The target is a CxxH/CxxC protein from Bacillota: MDKKEKTIRIEGKDVALHPEHPVRFACMEHADTQIDEYVDEFEAAPDTYRAASIEDDKLDKRCRECGAPAEIALLREKGM

The starting binder is an antibody Fv: VH: QITLKESGPTLVKPTQTLTLTCTFSGFSPSVEYIEASWIRQPPGKALEWLASINHRDEKLYNPSLKSRLTVTKDTSKNQVVLTMTNMDPVDTATYYCARLVFGTMVYWGQGTLVTVSS VL: DIQMTQSPSSLSTSVGDRVTITCRASQDVNNYVAWYQQKPGKAPKLLIYDATKLQSGVASRFSGSGSGTDFTFTISSLQPEDVATYFCQQDYNNTWTFGQGTKLEIK

The site spans a helical stretch of the target (A31, D32, I35, D36, V39), strands (D47 to R50, E71, I72) and nearby loops (including E11, M28, A45, P46, R76). It mixes many acidic side chains with hydrophobic patches and arginines.

All structures here are computed, and every verdict on binding comes from a prediction of the interface rather than a measurement. Each variant is built on and compared with the template, the best design so far. Numbering is sequential along each chain, and residues not marked heavy-chain or light-chain belong to the target.

## Variant 1: heavy-chain H55→K

In CDR-H2, heavy-chain H55 rests against A45 and D47, hydrogen bonding to D47 and the backbone of P46. Lysine is predicted to be deleterious. Its placement is uncertain, but a flexible amine probably cannot reproduce the ring's combination of packing and directed hydrogen bonds.

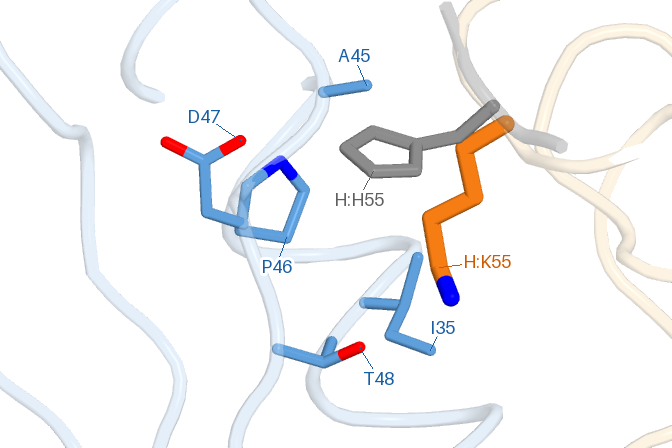
Heavy-chain H55→K, with the old side chain gray, the new one orange, and target I35, A45, P46, D47 and T48 blue. In every panel, a dashed line is a polar contact in that particular model; the text follows the consensus of the predictions, so the two can differ.

## Variant 2: heavy-chain R56→S

Neighboring heavy-chain R56 forms a salt bridge with D47 and touches M80, while lying near the like-charged R76. With serine, the Fv is predicted to bind more weakly. No reliable pose emerges; a short, neutral side chain presumably gives up more at D47 than it saves in repulsion.

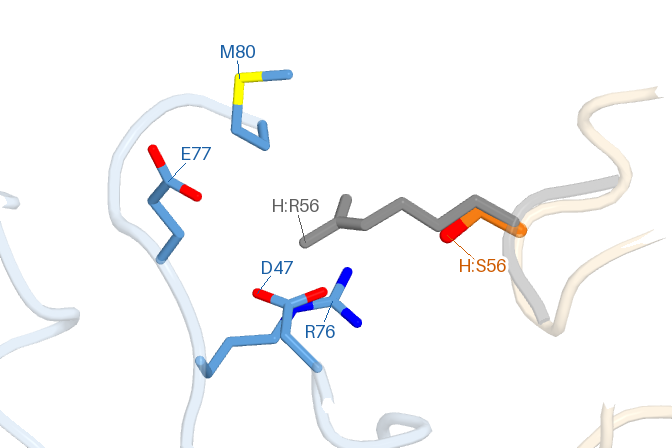
Heavy-chain R56→S, overlaid on the template pose near D47, R76, E77 and M80.

## Variant 3: heavy-chain T104→D

Heavy-chain T104, in CDR-H3, hydrogen bonds to R50. The replacement is predicted to be deleterious, and its geometry is unresolved. R50 already pairs with light-chain D50 and light-chain D91, so another carboxylate may crowd the area with negative charge.

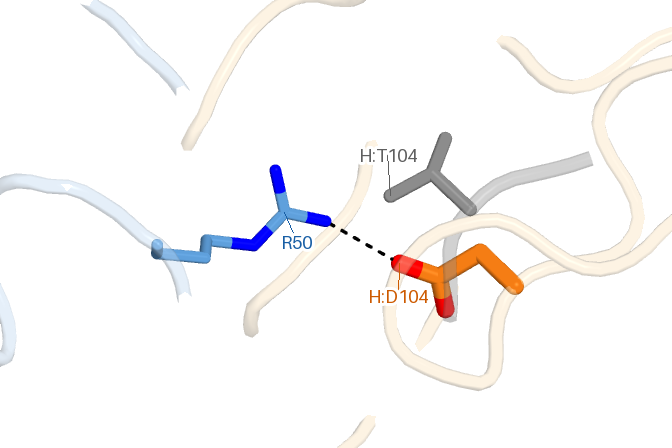
Heavy-chain T104→D beside target R50.

## Variant 4: light-chain D91→E

Light-chain D91 reaches from CDR-L3 to form a salt bridge with R50. Lengthening it to glutamate is predicted to be neutral, and the template stays unchanged. The bridge survives, suggesting that this charge pair tolerates some variation in reach.

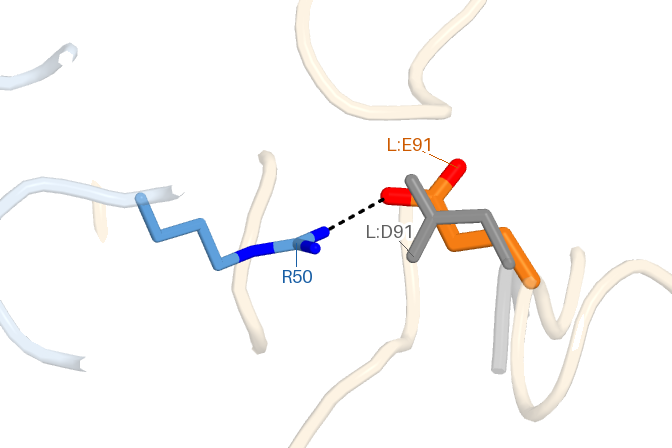
Light-chain D91→E beside target R50.

## Variant 5: heavy-chain V101→I

Heavy-chain V101, in CDR-H3, sits against hydrophobic M28 and I72. The isoleucine variant is predicted to bind more tightly and becomes the template. It keeps the same partners, and the extra carbon probably fills the patch better. Elsewhere, light-chain K53 now touches E71, while heavy-chain T104 loses its hydrogen bond to R50.

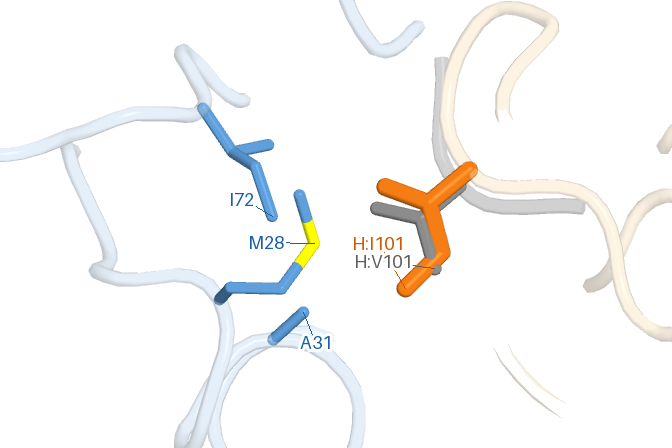
Heavy-chain V101→I among M28, A31 and I72.

## Variant 6: heavy-chain R56→F

An aromatic ring replaces the arginine that pairs with D47 and contacts M80. Predicted binding is much weaker, with no dependable pose. Phenylalanine could in principle suit methionine, but it cannot complement D47 and may shield that carboxylate from water.

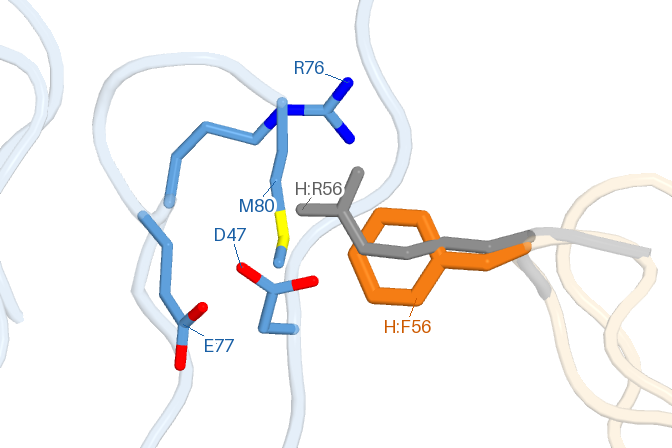
Heavy-chain R56→F, overlaid on the template pose near D47, R76, E77 and M80.

## Variant 7: heavy-chain P29→K

In CDR-H1, heavy-chain P29 lies along the helix at D32, I35 and D36. Lysine is predicted to be deleterious. It still touches D36 and gains a salt bridge with D40, but leaves D32 and I35. Heavy-chain S28 adds a hydrogen bond to D36, and heavy-chain I101 reaches A31. These gains apparently do not repay the lost packing on the helix.

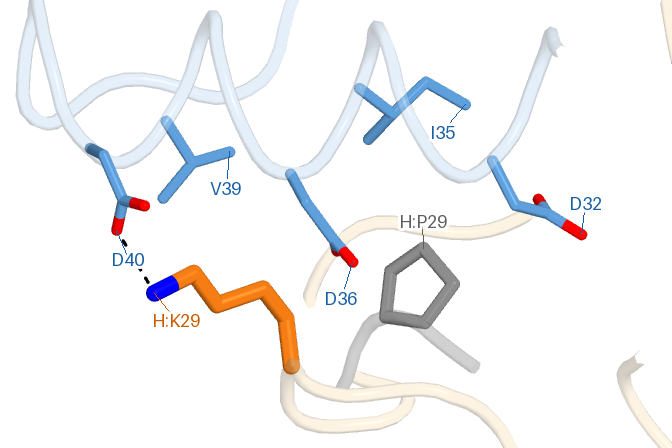
Heavy-chain P29→K alongside D32, I35, D36, V39 and D40.

## Variant 8: heavy-chain H55→R and V106→A

Heavy-chain H55 engages A45, P46 and D47, while heavy-chain V106 in CDR-H3 touches M28. The double variant is predicted to bind more weakly. Arginine trades the histidine's contacts for a hydrogen bond to T48, and alanine scarcely reaches M28. Heavy-chain F102 also leaves M28, although light-chain S56 picks up E29. Either replacement could be responsible.

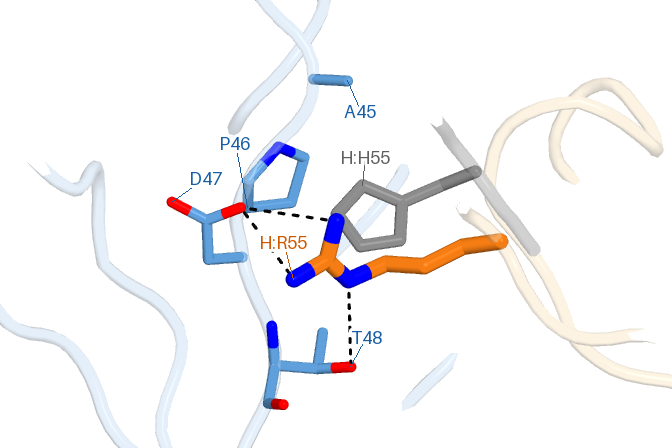
Heavy-chain H55→R with A45, P46, D47 and T48.

## Variant 9: heavy-chain R99→L

Heavy-chain R99, in CDR-H3, makes a salt bridge with D32 on the helix. Leucine is predicted to be strongly deleterious. The complex cannot be modelled with confidence, but the likely cost is leaving D32 without its countercharge.

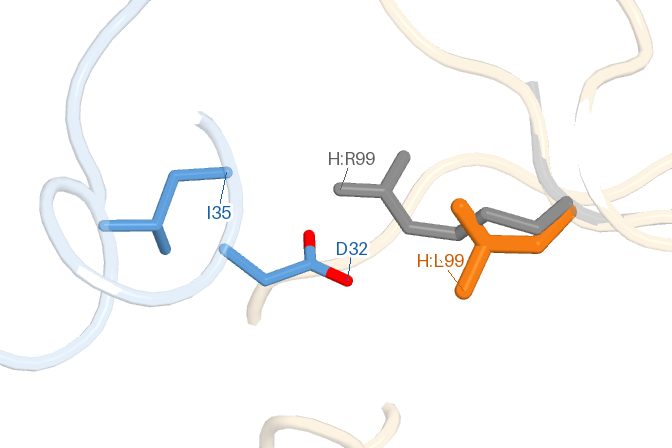
Heavy-chain R99→L, overlaid on the template pose near D32 and I35.

## Variant 10: heavy-chain P29→G

This replacement removes the proline ring that meets D32, I35 and D36. The variant is predicted to bind more weakly. Glycine only grazes D36, though heavy-chain S28 gains a hydrogen bond there. Lost packing is again a plausible cause, perhaps with a more flexible loop.

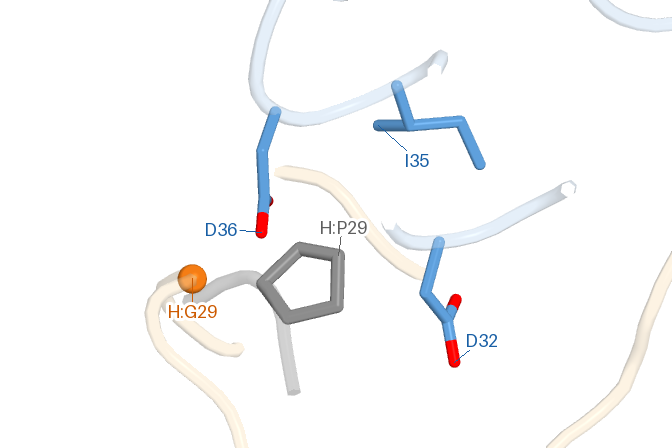
Heavy-chain P29→G alongside D32, I35 and D36.

## Variant 11: heavy-chain P29→L and H55→R

Leucine replaces the proline facing D32, I35 and D36, and arginine replaces the histidine at A45, P46 and D47. Together they are predicted to be strongly deleterious, and no trustworthy pose results. Variants 1 and 8 cast suspicion on losing the histidine, but the effects are not separated here.

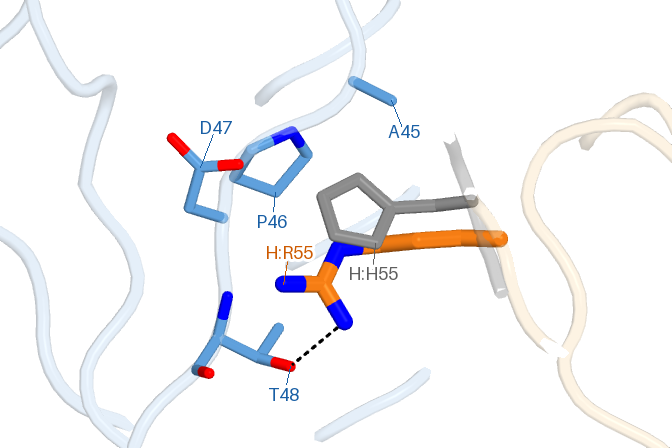
Heavy-chain H55→R near A45, P46, D47 and T48.

## Variant 12: heavy-chain Y33→L and R56→E

Heavy-chain Y33, in CDR-H1, covers V39 and A45, and heavy-chain R56 pairs with D47 near R76. This combination is predicted to be deleterious. Leucine shifts to I35, glutamate finds no lasting partner, and heavy-chain H55 loses its hold on D47. New contacts elsewhere with E29 and D32 do not compensate. Repulsion from D47 and loss of the tyrosine's broad surface may both contribute.

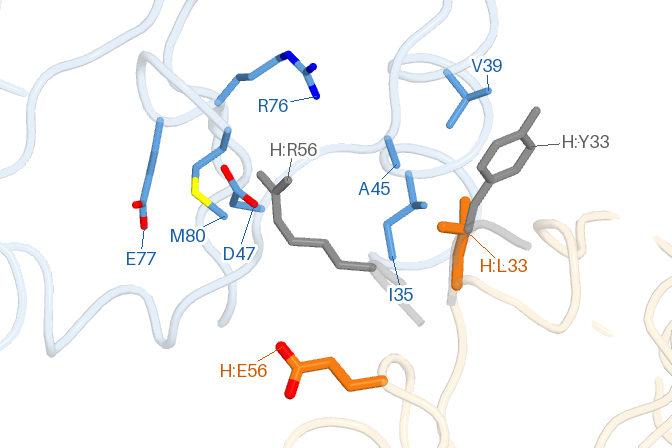
Heavy-chain Y33→L and R56→E with I35, V39, A45, D47 and R76.

## Variant 13: heavy-chain T104→I

In the current template, heavy-chain T104 only brushes R50. Isoleucine is predicted to be beneficial and is carried forward. It makes just glancing contact with M28 and R50, so its own contacts do not explain the gain. The effect may be indirect: heavy-chain F102 now meets T48, and light-chain D50 is no longer close to the like-charged E71.

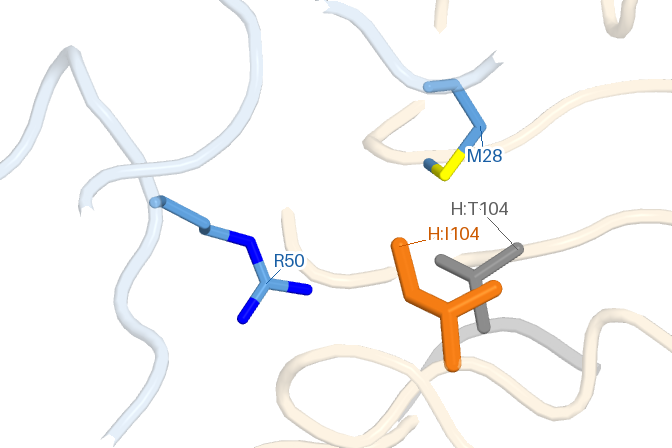
Heavy-chain T104→I with M28 and R50.

## Variant 14: heavy-chain P29→L and F102→I

Heavy-chain P29 contacts D32, I35 and D36. Heavy-chain F102, in CDR-H3, lies against M28, T48, Y49, R50 and I72, with a backbone hydrogen bond to R50. The variant is predicted to bind more tightly, and both replacements enter the template.

Leucine rests on I35 and D36, and heavy-chain S28 hydrogen bonds to D36. Isoleucine retains all the ring's partners except M28, along with the backbone bond, while light-chain D50 moves back near E71. Aliphatic shapes may fit these surfaces better, but neither replacement can be credited alone.

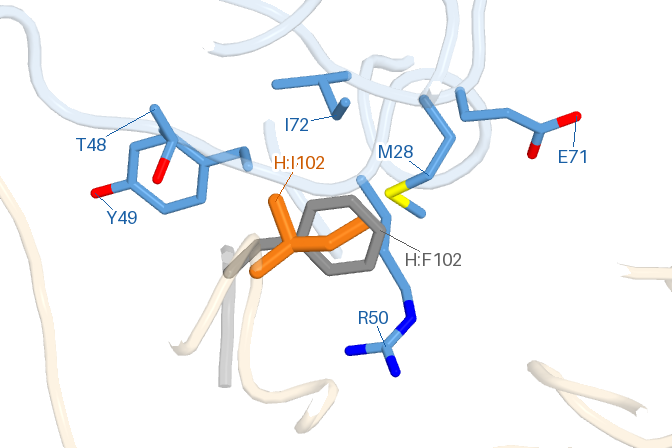
Heavy-chain F102→I among M28, T48, Y49, R50, E71 and I72.

## Variant 15: heavy-chain S28→D

Heavy-chain S28, in CDR-H1, hydrogen bonds to D36. Aspartate is predicted to be neutral, and the template keeps serine. The bond gives way to neighboring negative charges, so the contacts do not account for the result; solvent may soften the repulsion.

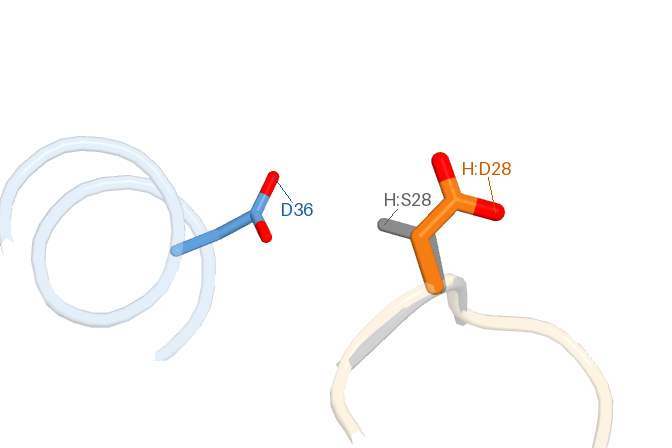
Heavy-chain S28→D beside target D36.

## Variant 16: heavy-chain R56→Y and R99→L

These arginines form salt bridges with D47 and D32, respectively. Without them, the Fv is predicted to bind far more weakly. Tyrosine hydrogen bonds to D47 and lies against it and M80, whereas leucine has no stable partner. Light-chain Y32 also loses its hydrogen bond to E11. Given variant 9, losing the D32 bridge could be enough to explain the drop, leaving tyrosine's own effect unknown.

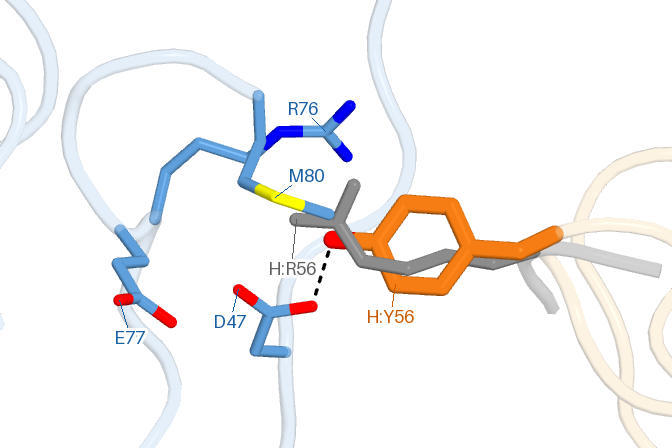
Heavy-chain R56→Y with D47, R76, E77 and M80.

## The resulting design

Variant 14 ranks best overall. It carries heavy-chain P29→L, V101→I, F102→I and T104→I, has a confidently modelled interface, and is predicted to bind far more tightly than the start.

Its sequence is: VH: QITLKESGPTLVKPTQTLTLTCTFSGFSLSVEYIEASWIRQPPGKALEWLASINHRDEKLYNPSLKSRLTVTKDTSKNQVVLTMTNMDPVDTATYYCARLIIGIMVYWGQGTLVTVSS VL: DIQMTQSPSSLSTSVGDRVTITCRASQDVNNYVAWYQQKPGKAPKLLIYDATKLQSGVASRFSGSGSGTDFTFTISSLQPEDVATYFCQQDYNNTWTFGQGTKLEIK

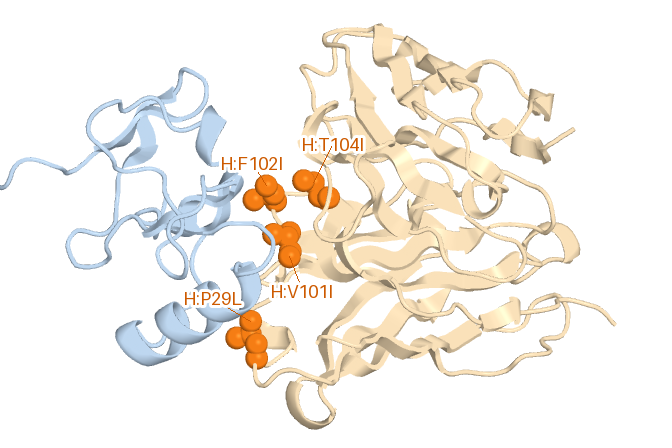
The whole final complex, with the target pale blue, the binder pale orange and side chains that differ from the start as orange spheres.

## What the target wants

The predictions favor aliphatic packing surrounded by matched charges. In CDR-H3, that means heavy-chain I101 against M28, A31 and I72, heavy-chain I102 along T48 to R50, and heavy-chain I104 nearby. On the helix, heavy-chain L29 meets I35 and D36, and heavy-chain Y33 covers V39. Support for heavy-chain L29 and I102 comes only as a pair.

The favored polar anchors are heavy-chain R99 opposite D32, heavy-chain R56 opposite D47, and heavy-chain H55 bonded to P46 and D47. Light-chain D50 and D91 supply negative charge for target R50, with glutamate tolerated at light-chain position 91.

The predictions argue against removing either arginine, exchanging the histidine for a long basic side chain, placing glycine or lysine at heavy-chain position 29, or adding an acid at heavy-chain position 104. On this surface, an opposite charge nearby does not appear to justify giving up a side chain that already fits.